Designing a minibinder against a Cytophagales DUF4468 protein

How can a small helical protein grip a surface where charged groups lie beside aromatic rings? Covering a charge costs it some of its water, while covering a ring is usually favorable. The DUF4468 domain-containing protein from Cytophagales poses this problem across a glutamate-rich patch of strands and a neighboring loop and helix.

Target sequence, possibly one domain of the protein: MKLLLLFSLLSFNFWAQTFPVDPLSGKIYYAEEVLVKDGPQFDLYHRAKAWFAAGKNKKALQTDDLANGLLVGRNYRFVSVPDGNKAQTYRLWYTVKLEMEDDRYWYSITDFLLEGEQLPNAAGVKAHKSKVPLEALVLTKNGTDPKEKKEILNKLLEKATHKSILALIKELKASML

Starting binder, 63 residues long: SDEELDREMAAYLLRVIENGKPNPALMAEVRARFRAYRRNRPEGATPAYFFMLYTHAMERLSQ

Predicted starting complex, target first:
């Protein structure tokens, strides 16, 4: 009886998971190889560097290795969710790695961090911004009541952050054409 | 076949993850081998799992 309930909960979590997860680290990890017809490595590198420079973080680049066609940078985008009669806006931080070759590149996006006031599980910290790994909000279950306010907000954050990351990927691909 | 190439690359990357130590020359070799693997796949895009393995291997060798 208890084993069937535990198995059902585990199965539910598996089926409800939205994010790609790296099984070795447990971190949310988006990655894809993209083919670009007639895209010499230097041209792809230039487009990628311009894309990083257009982001909100002026010090985004952490690694700039032209010889290996490698760029790594950390940036953020805004994510908003409803919270009662108003919207709550957060910064979603992420690390993007790009590795370019002739006619192709691959990206990875990981190290997600939500920053803002009134994050779920941070009640009482209104005057102090919280920084919470995205995995802690959307992959870790601390309550089983789906009607609880923090679980509802976590599900809204899950949906909003995933959608925002897909939009980021779309914007990147458009810039690399 | 892609299946055979995938098994060989996964085994290689997992050995680096398990046993590797900081080594710039080996990093260059792993990068070149991973690039060759991706270009030699007869059909289809490289599965995301291999970028996860490659990332772990390169981190192991960079520390």

All structures and effects on binding described here are computed predictions, not measurements. Every substitution is in the binder, and each variant is made from and compared with the running best, initially the starting design. Only variants expected to help are carried forward.

1. What does Arg31 to Glu do in the binder's second helix, where the arginine rests against target Asn68 and forms a salt bridge with target Glu99? It is expected to hurt badly. No reliable bound arrangement emerges, so the new contacts are unknown, but a shorter, negative side chain plausibly cannot replace either interaction.

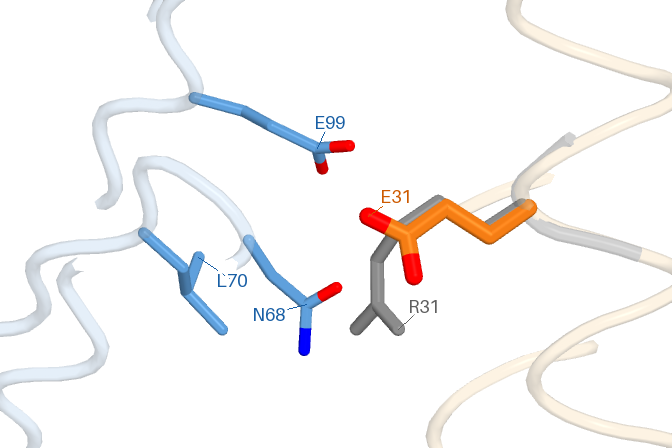
Arg31 to Glu, overlaid on the earlier pose near target Asn68, Leu70 and Glu99, with the old side chain gray, the new one orange and target residues blue. Here and below, any dashes link polar atoms that lie close in one sampled model; some don't hold up in repeat predictions, and the text doesn't count them.

2. Binder Arg39 pairs with target Glu101 and hydrogen-bonds to the backbone of target Asp102, close to the like charge of target Arg104. How does Arg39 to Lys fare? The swap is expected to hurt. Lysine only grazes target Glu101 and Arg104, suggesting that arginine's reach and broad hydrogen-bonding tip matter beyond its charge.

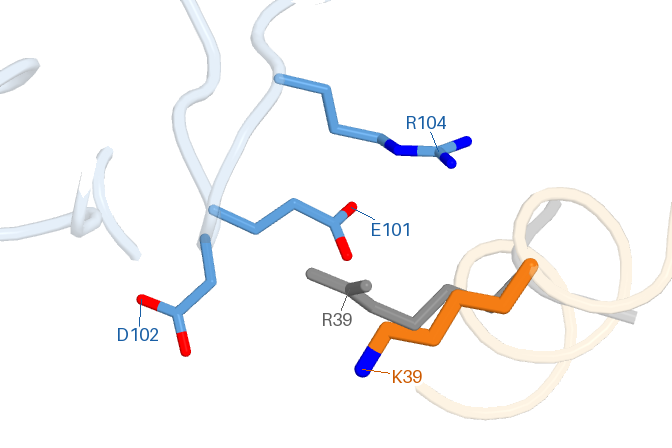
Arg39 to Lys beside target Glu101, Asp102 and Arg104.

3. What about Arg35 to Leu, where the arginine bridges target Glu99 and Glu101 and bonds to the backbone of target Asn68? This is expected to hurt severely. The binder's placement becomes uncertain, probably because a hydrocarbon side chain can make none of those polar links.

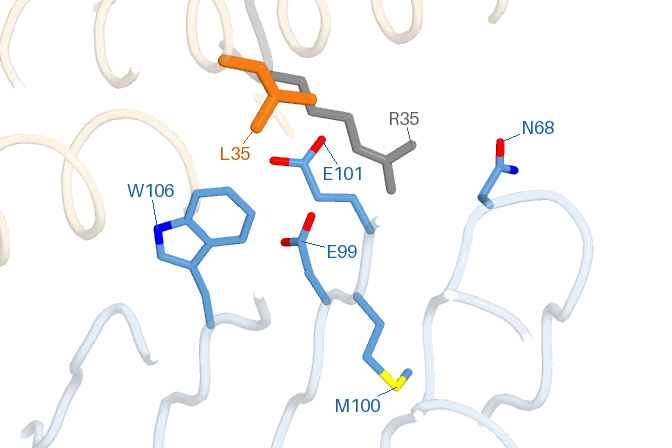
Arg35 to Leu with target Asn68, Glu99, Glu101 and Trp106.

4. Can Arg35 to His serve those same three partners? It too is expected to hurt greatly. Histidine scarcely reaches target Glu101, and binder Arg31 loses contact with target Asn68. A short, mostly neutral ring seems unable to span this acidic cluster.

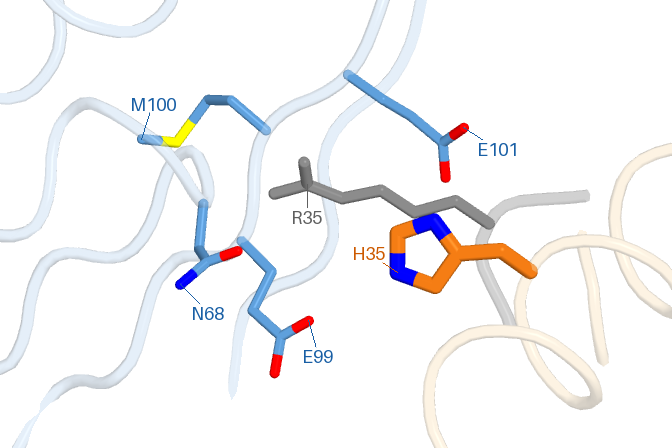
Arg35 to His near target Asn68, Glu99 and Glu101.

5. In a binder loop, Ala45 just brushes target Glu33. What follows from Ala45 to Thr? The substitution is expected to help, and it joins the running best. Threonine lies against target Glu33 and Leu35, so its extra bulk probably fills space that alanine leaves open.

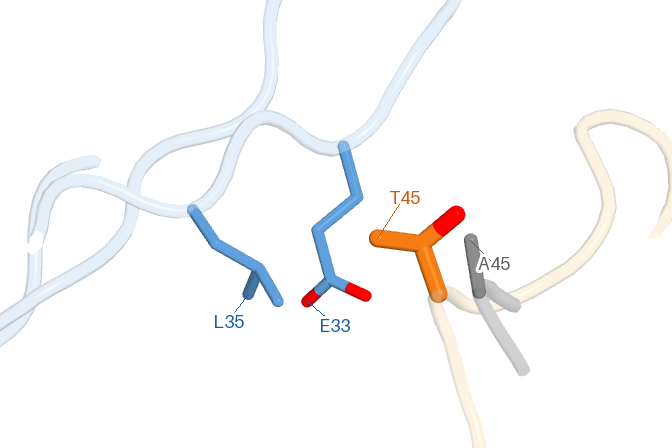
Ala45 to Thr beside target Glu33 and Leu35.

6. On the binder's third helix, Thr55 hydrogen-bonds to target Tyr29. How does Thr55 to Asp suit this surface? It is expected to help and is kept. Aspartate retains that bond, adds another to target Ser108, forms a salt bridge with target Lys97 and touches the rings of target Tyr29 and Trp106. These gains apparently outweigh losses elsewhere, including binder Arg31's bridge to target Glu99. Even an acidic surface can offer a local home for a negative charge.

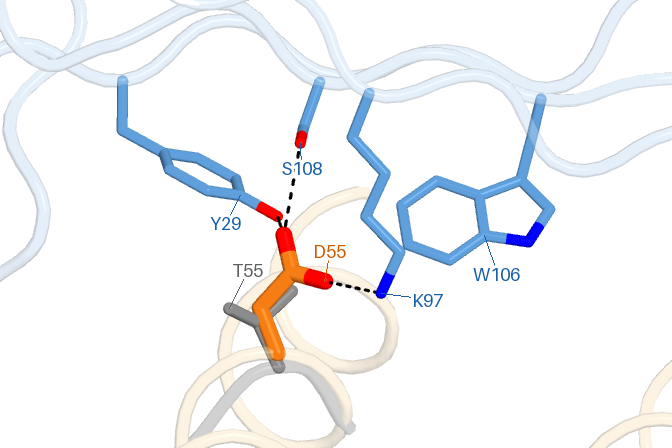
Thr55 to Asp among target Tyr29, Lys97, Trp106 and Ser108.

7. What happens with Tyr54 to Asn, given that the tyrosine hydrogen-bonds to target Glu99 and leans on both it and target Trp106? The change is expected to hurt. Asparagine merely skims Trp106, and binder Arg35 loses its links to target Asn68 and Glu99. Although polar, asparagine is probably too short for the job.

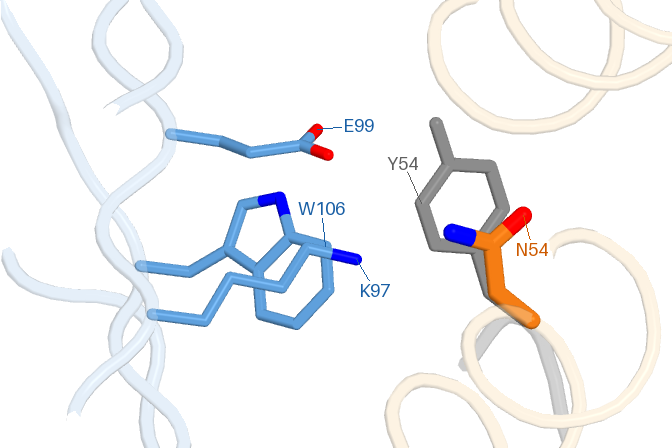
Tyr54 to Asn near target Lys97, Glu99 and Trp106.

8. Binder Glu43, in the loop, rests on target Leu35, while Tyr54 meets target Glu99 and Trp106. What if Glu43 to Asp accompanies Tyr54 to Leu? Together they are expected to hurt considerably. Asp43 has no lasting contact, and Leu54 hardly meets the tyrosine's partners. Lost reach could matter at either position, but the two effects cannot be separated.

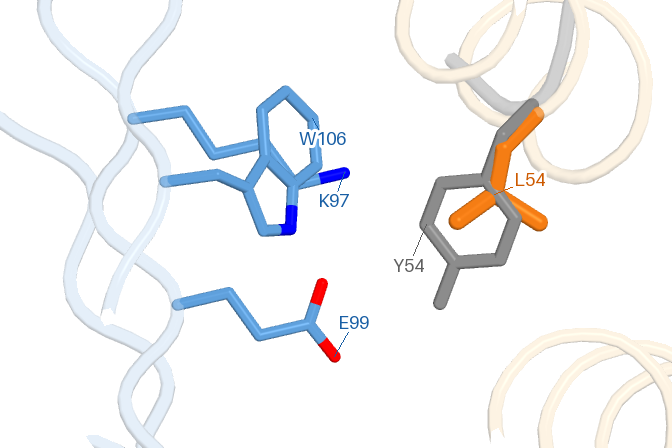
Tyr54 to Leu near target Lys97, Glu99 and Trp106.

9. Binder Arg38 bridges target Glu33 and Glu101 but sits near positive target Arg104. How does Arg38 to Met combine with Tyr54 to Asn, which again replaces a partner of target Glu99? The pair is expected to hurt badly. Met38 lies against Glu33, and Asn54 makes no steady contact. Since Asn54 alone costs less, methionine probably adds to the damage, perhaps by leaving polar groups unpaired.

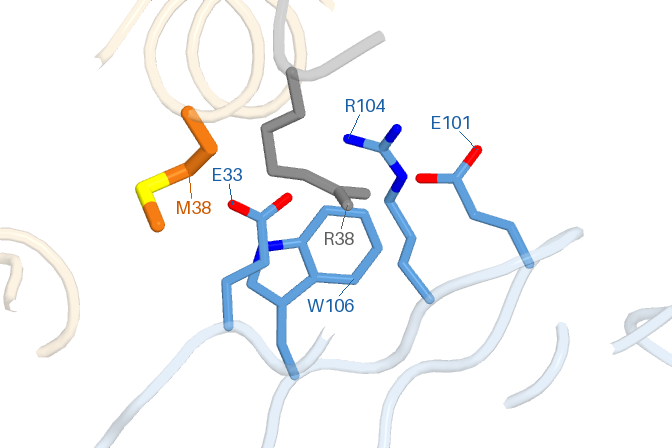
Arg38 to Met among target Glu33, Glu101, Arg104 and Trp106.

10. What about Arg38 to Gln with Phe51 to Leu? The arginine has the two salt bridges just described, while the phenylalanine covers target Glu33 and Trp106 and bonds through its backbone to target Tyr29. This combination is expected to help, and both substitutions carry forward. Gln38 hydrogen-bonds to Glu33, makes a backbone hydrogen bond with target Arg104 and touches Trp106. Leu51 keeps the old contacts and adds target Ala31 and Glu32. Less repulsion and a closer fit may both contribute, though neither substitution is tested alone.

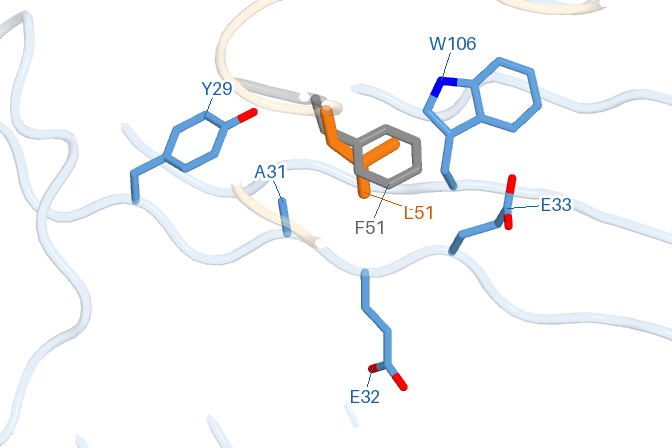
Phe51 to Leu among target Tyr29, Ala31, Glu32, Glu33 and Trp106.

11. Binder Arg31 now simply rests against target Asn68. What does Arg31 to Thr do? It is expected to hurt sharply. Threonine finds no stable partner, and binder Tyr54 and Asp55 lose their hydrogen bonds to target Glu99 and Ser108, respectively. The long arginine may help seat the wider interface.

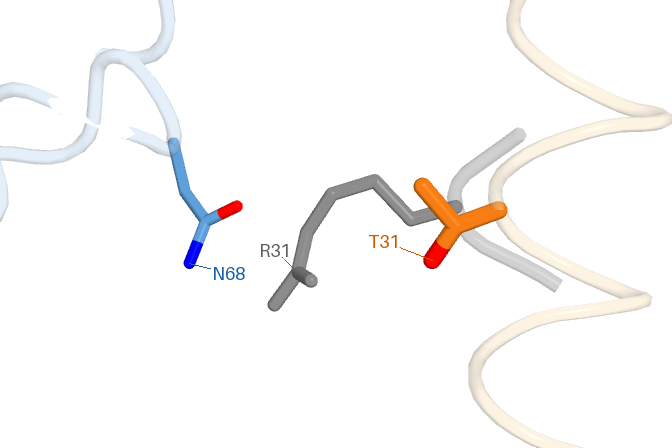
Arg31 to Thr beside target Asn68.

12. Does the nonpolar Arg31 to Val behave differently at this contact with target Asn68? Valine is also expected to hurt greatly. It stays clear of the target, and binder Arg35 loses its bridge to target Glu101. Polar or not, a short side chain seems to lack the reach, and perhaps the charge, that this position needs.

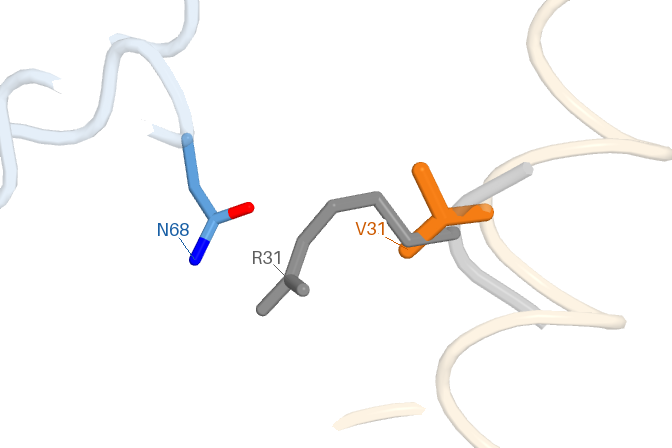
Arg31 to Val beside target Asn68.

13. Binder Asp55 hydrogen-bonds to target Tyr29 and Ser108 and pairs with target Lys97. Where does Asp55 to Ser lead? The substitution is expected to hurt. Serine only brushes Tyr29 and Lys97, presumably because one neutral hydroxyl cannot serve three partners as the carboxylate does.

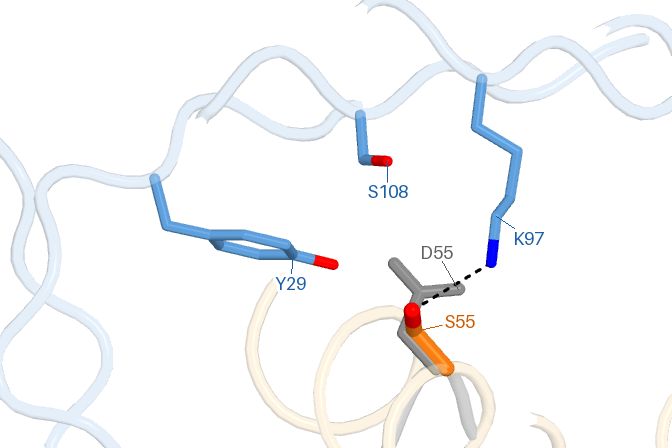
Asp55 to Ser with target Tyr29, Lys97 and Ser108.

14. How does Tyr54 to Lys fare, now that the tyrosine's packing and hydrogen bond both involve target Glu99? It is expected to make little difference, so the running best keeps tyrosine. Lysine forms a salt bridge with Glu99 but approaches positive target Lys97, and the effects may cancel. Reaching Glu99 with a hydrogen-bond donor appears more important than having a ring.

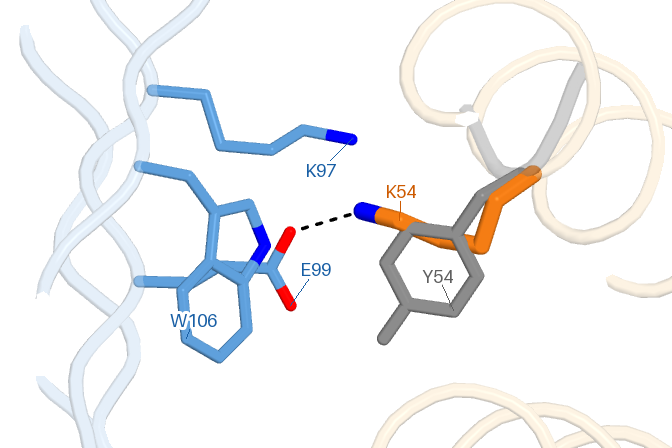
Tyr54 to Lys near target Lys97, Glu99 and Trp106.

15. What does Arg31 to Glu do in the current design, where the arginine touches target Asn68 but has no salt bridge to lose? Once again it is expected to hurt severely. Glutamate makes no lasting contact, and binder Tyr54 parts from target Glu99. This fits a role for arginine's length and its general attraction to an acidic surface.

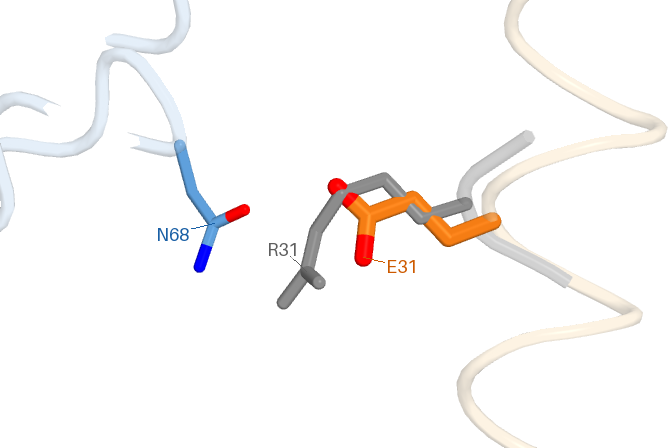
Arg31 to Glu beside target Asn68.

16. Binder Leu51 covers target Ala31, Glu32, Glu33 and Trp106, and Asp55 links target Tyr29, Lys97 and Ser108. What comes of Leu51 to Arg with Asp55 to Glu? The pair is expected to hurt. Arg51 bridges to target Glu99 and still touches Trp106 but leaves the other three, while Glu55 keeps the hydrogen bonds without the Lys97 bridge. Either loss might outweigh the new ion pair.

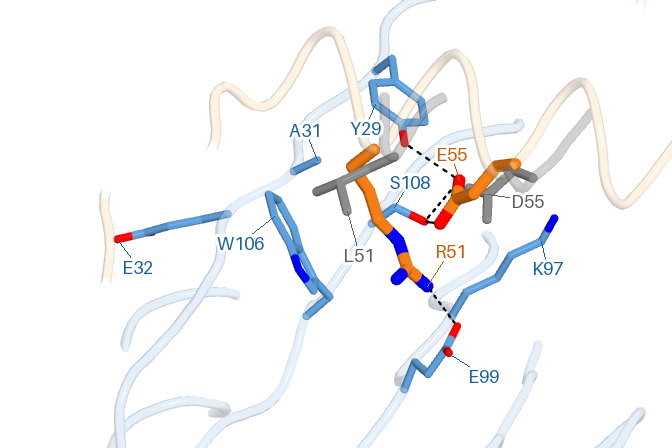
Leu51 to Arg and Asp55 to Glu among target Tyr29, Ala31, Lys97, Glu99 and Trp106.

17. Binder Gln38 contacts target Glu33, Arg104 and Trp106, while Met52 spreads over target Asp22, Pro23, Leu24 and Tyr29. How do Gln38 to Tyr and Met52 to Val fare together? They are expected to hurt substantially. Tyr38 touches Glu33 and Trp106 without glutamine's hydrogen bonds, and Val52 reaches only Asp22 and Tyr29. Lost bonding, thinner coverage of the target loop or both could be responsible.

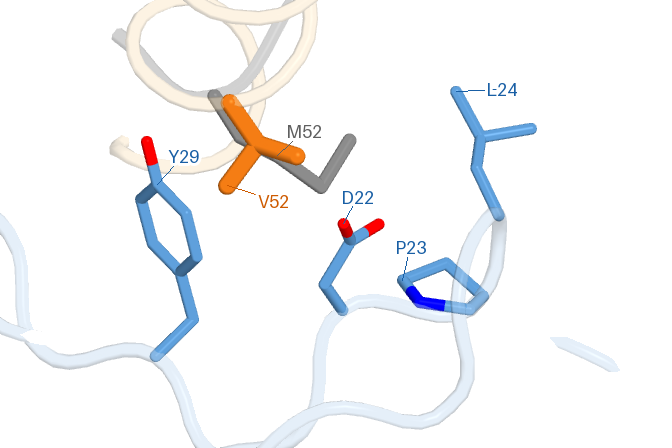
Met52 to Val with target Asp22, Pro23, Leu24 and Tyr29.

18. In the binder loop, Thr45 lies against target Glu33 and Leu35, and Thr46 bonds to Glu33 through both backbone and side chain. What about Thr45 to Lys with Thr46 to Ile? This variant is expected to hurt. Lys45 shifts to a salt bridge with target Glu32, while Ile46 keeps the packing and backbone bond but has no hydroxyl. The new bridge apparently does not repay what the threonines supply.

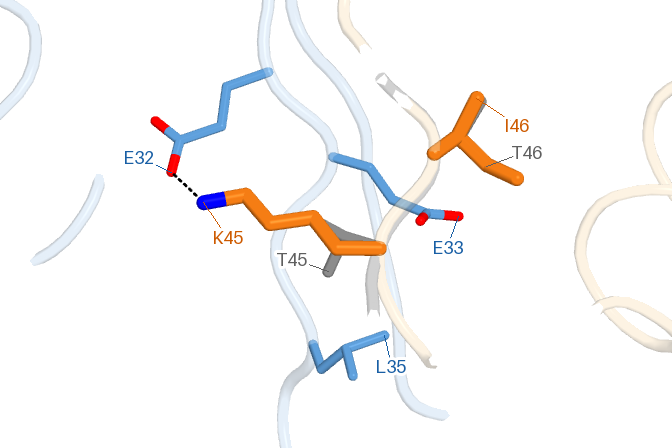
Thr45 to Lys and Thr46 to Ile beside target Glu32, Glu33 and Leu35.

19. Ile17, on the binder's first helix, grazes target Leu24, while Arg35 engages target Asn68, Glu99, Glu101 and Trp106. What is the net effect of Ile17 to Met and Arg35 to Leu? They are expected to hurt badly. Met17 settles against Leu24, but Leu35 retains only Trp106. Losing arginine's polar network is the likelier cause, given how Leu35 fares alone in the starting design.

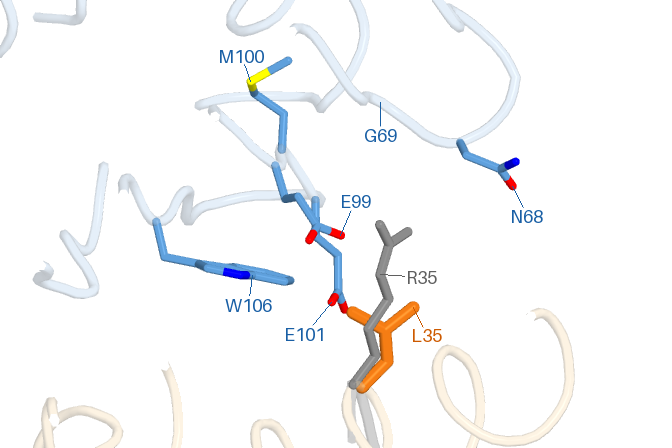
Arg35 to Leu among target Asn68, Glu99, Glu101 and Trp106.

The overall best is variant 10, which carries Arg38 to Gln, Ala45 to Thr, Phe51 to Leu and Thr55 to Asp. Together these are expected to help greatly relative to the start, and the interface is predicted with confidence.

Final binder: SDEELDREMAAYLLRVIENGKPNPALMAEVRARFRAYQRNRPEGTTPAYFLMLYDHAMERLSQ

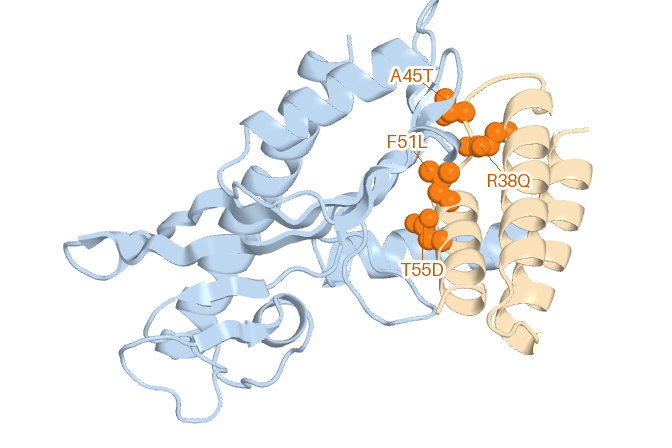
The final complex, with the target pale blue, the binder pale orange and side chains that differ from the start as orange spheres.

On the binder's second helix, the predictions favor arginine at 31, 35 and 39, facing target Asn68, Glu99 and Glu101. On the third, they favor a long hydrogen-bond donor at 54, tyrosine or lysine, and aspartate at 55 to meet target Tyr29, Lys97 and Ser108. Binder Gln38 and Leu51 are favored as a pair, and Thr45 fits against target Glu33 and Leu35. Binder Thr46 adds hydrogen bonds, while Met52 and His56 cover the target loop, though none of these three is tested alone.

The predictions argue against shortening the three arginines, reversing the charge at 31, or placing side chains at 54 and 55 that fall short of their partners. They favor matching each side chain's length and chemistry to its immediate neighbors over simply adding positive charge to face an acidic target.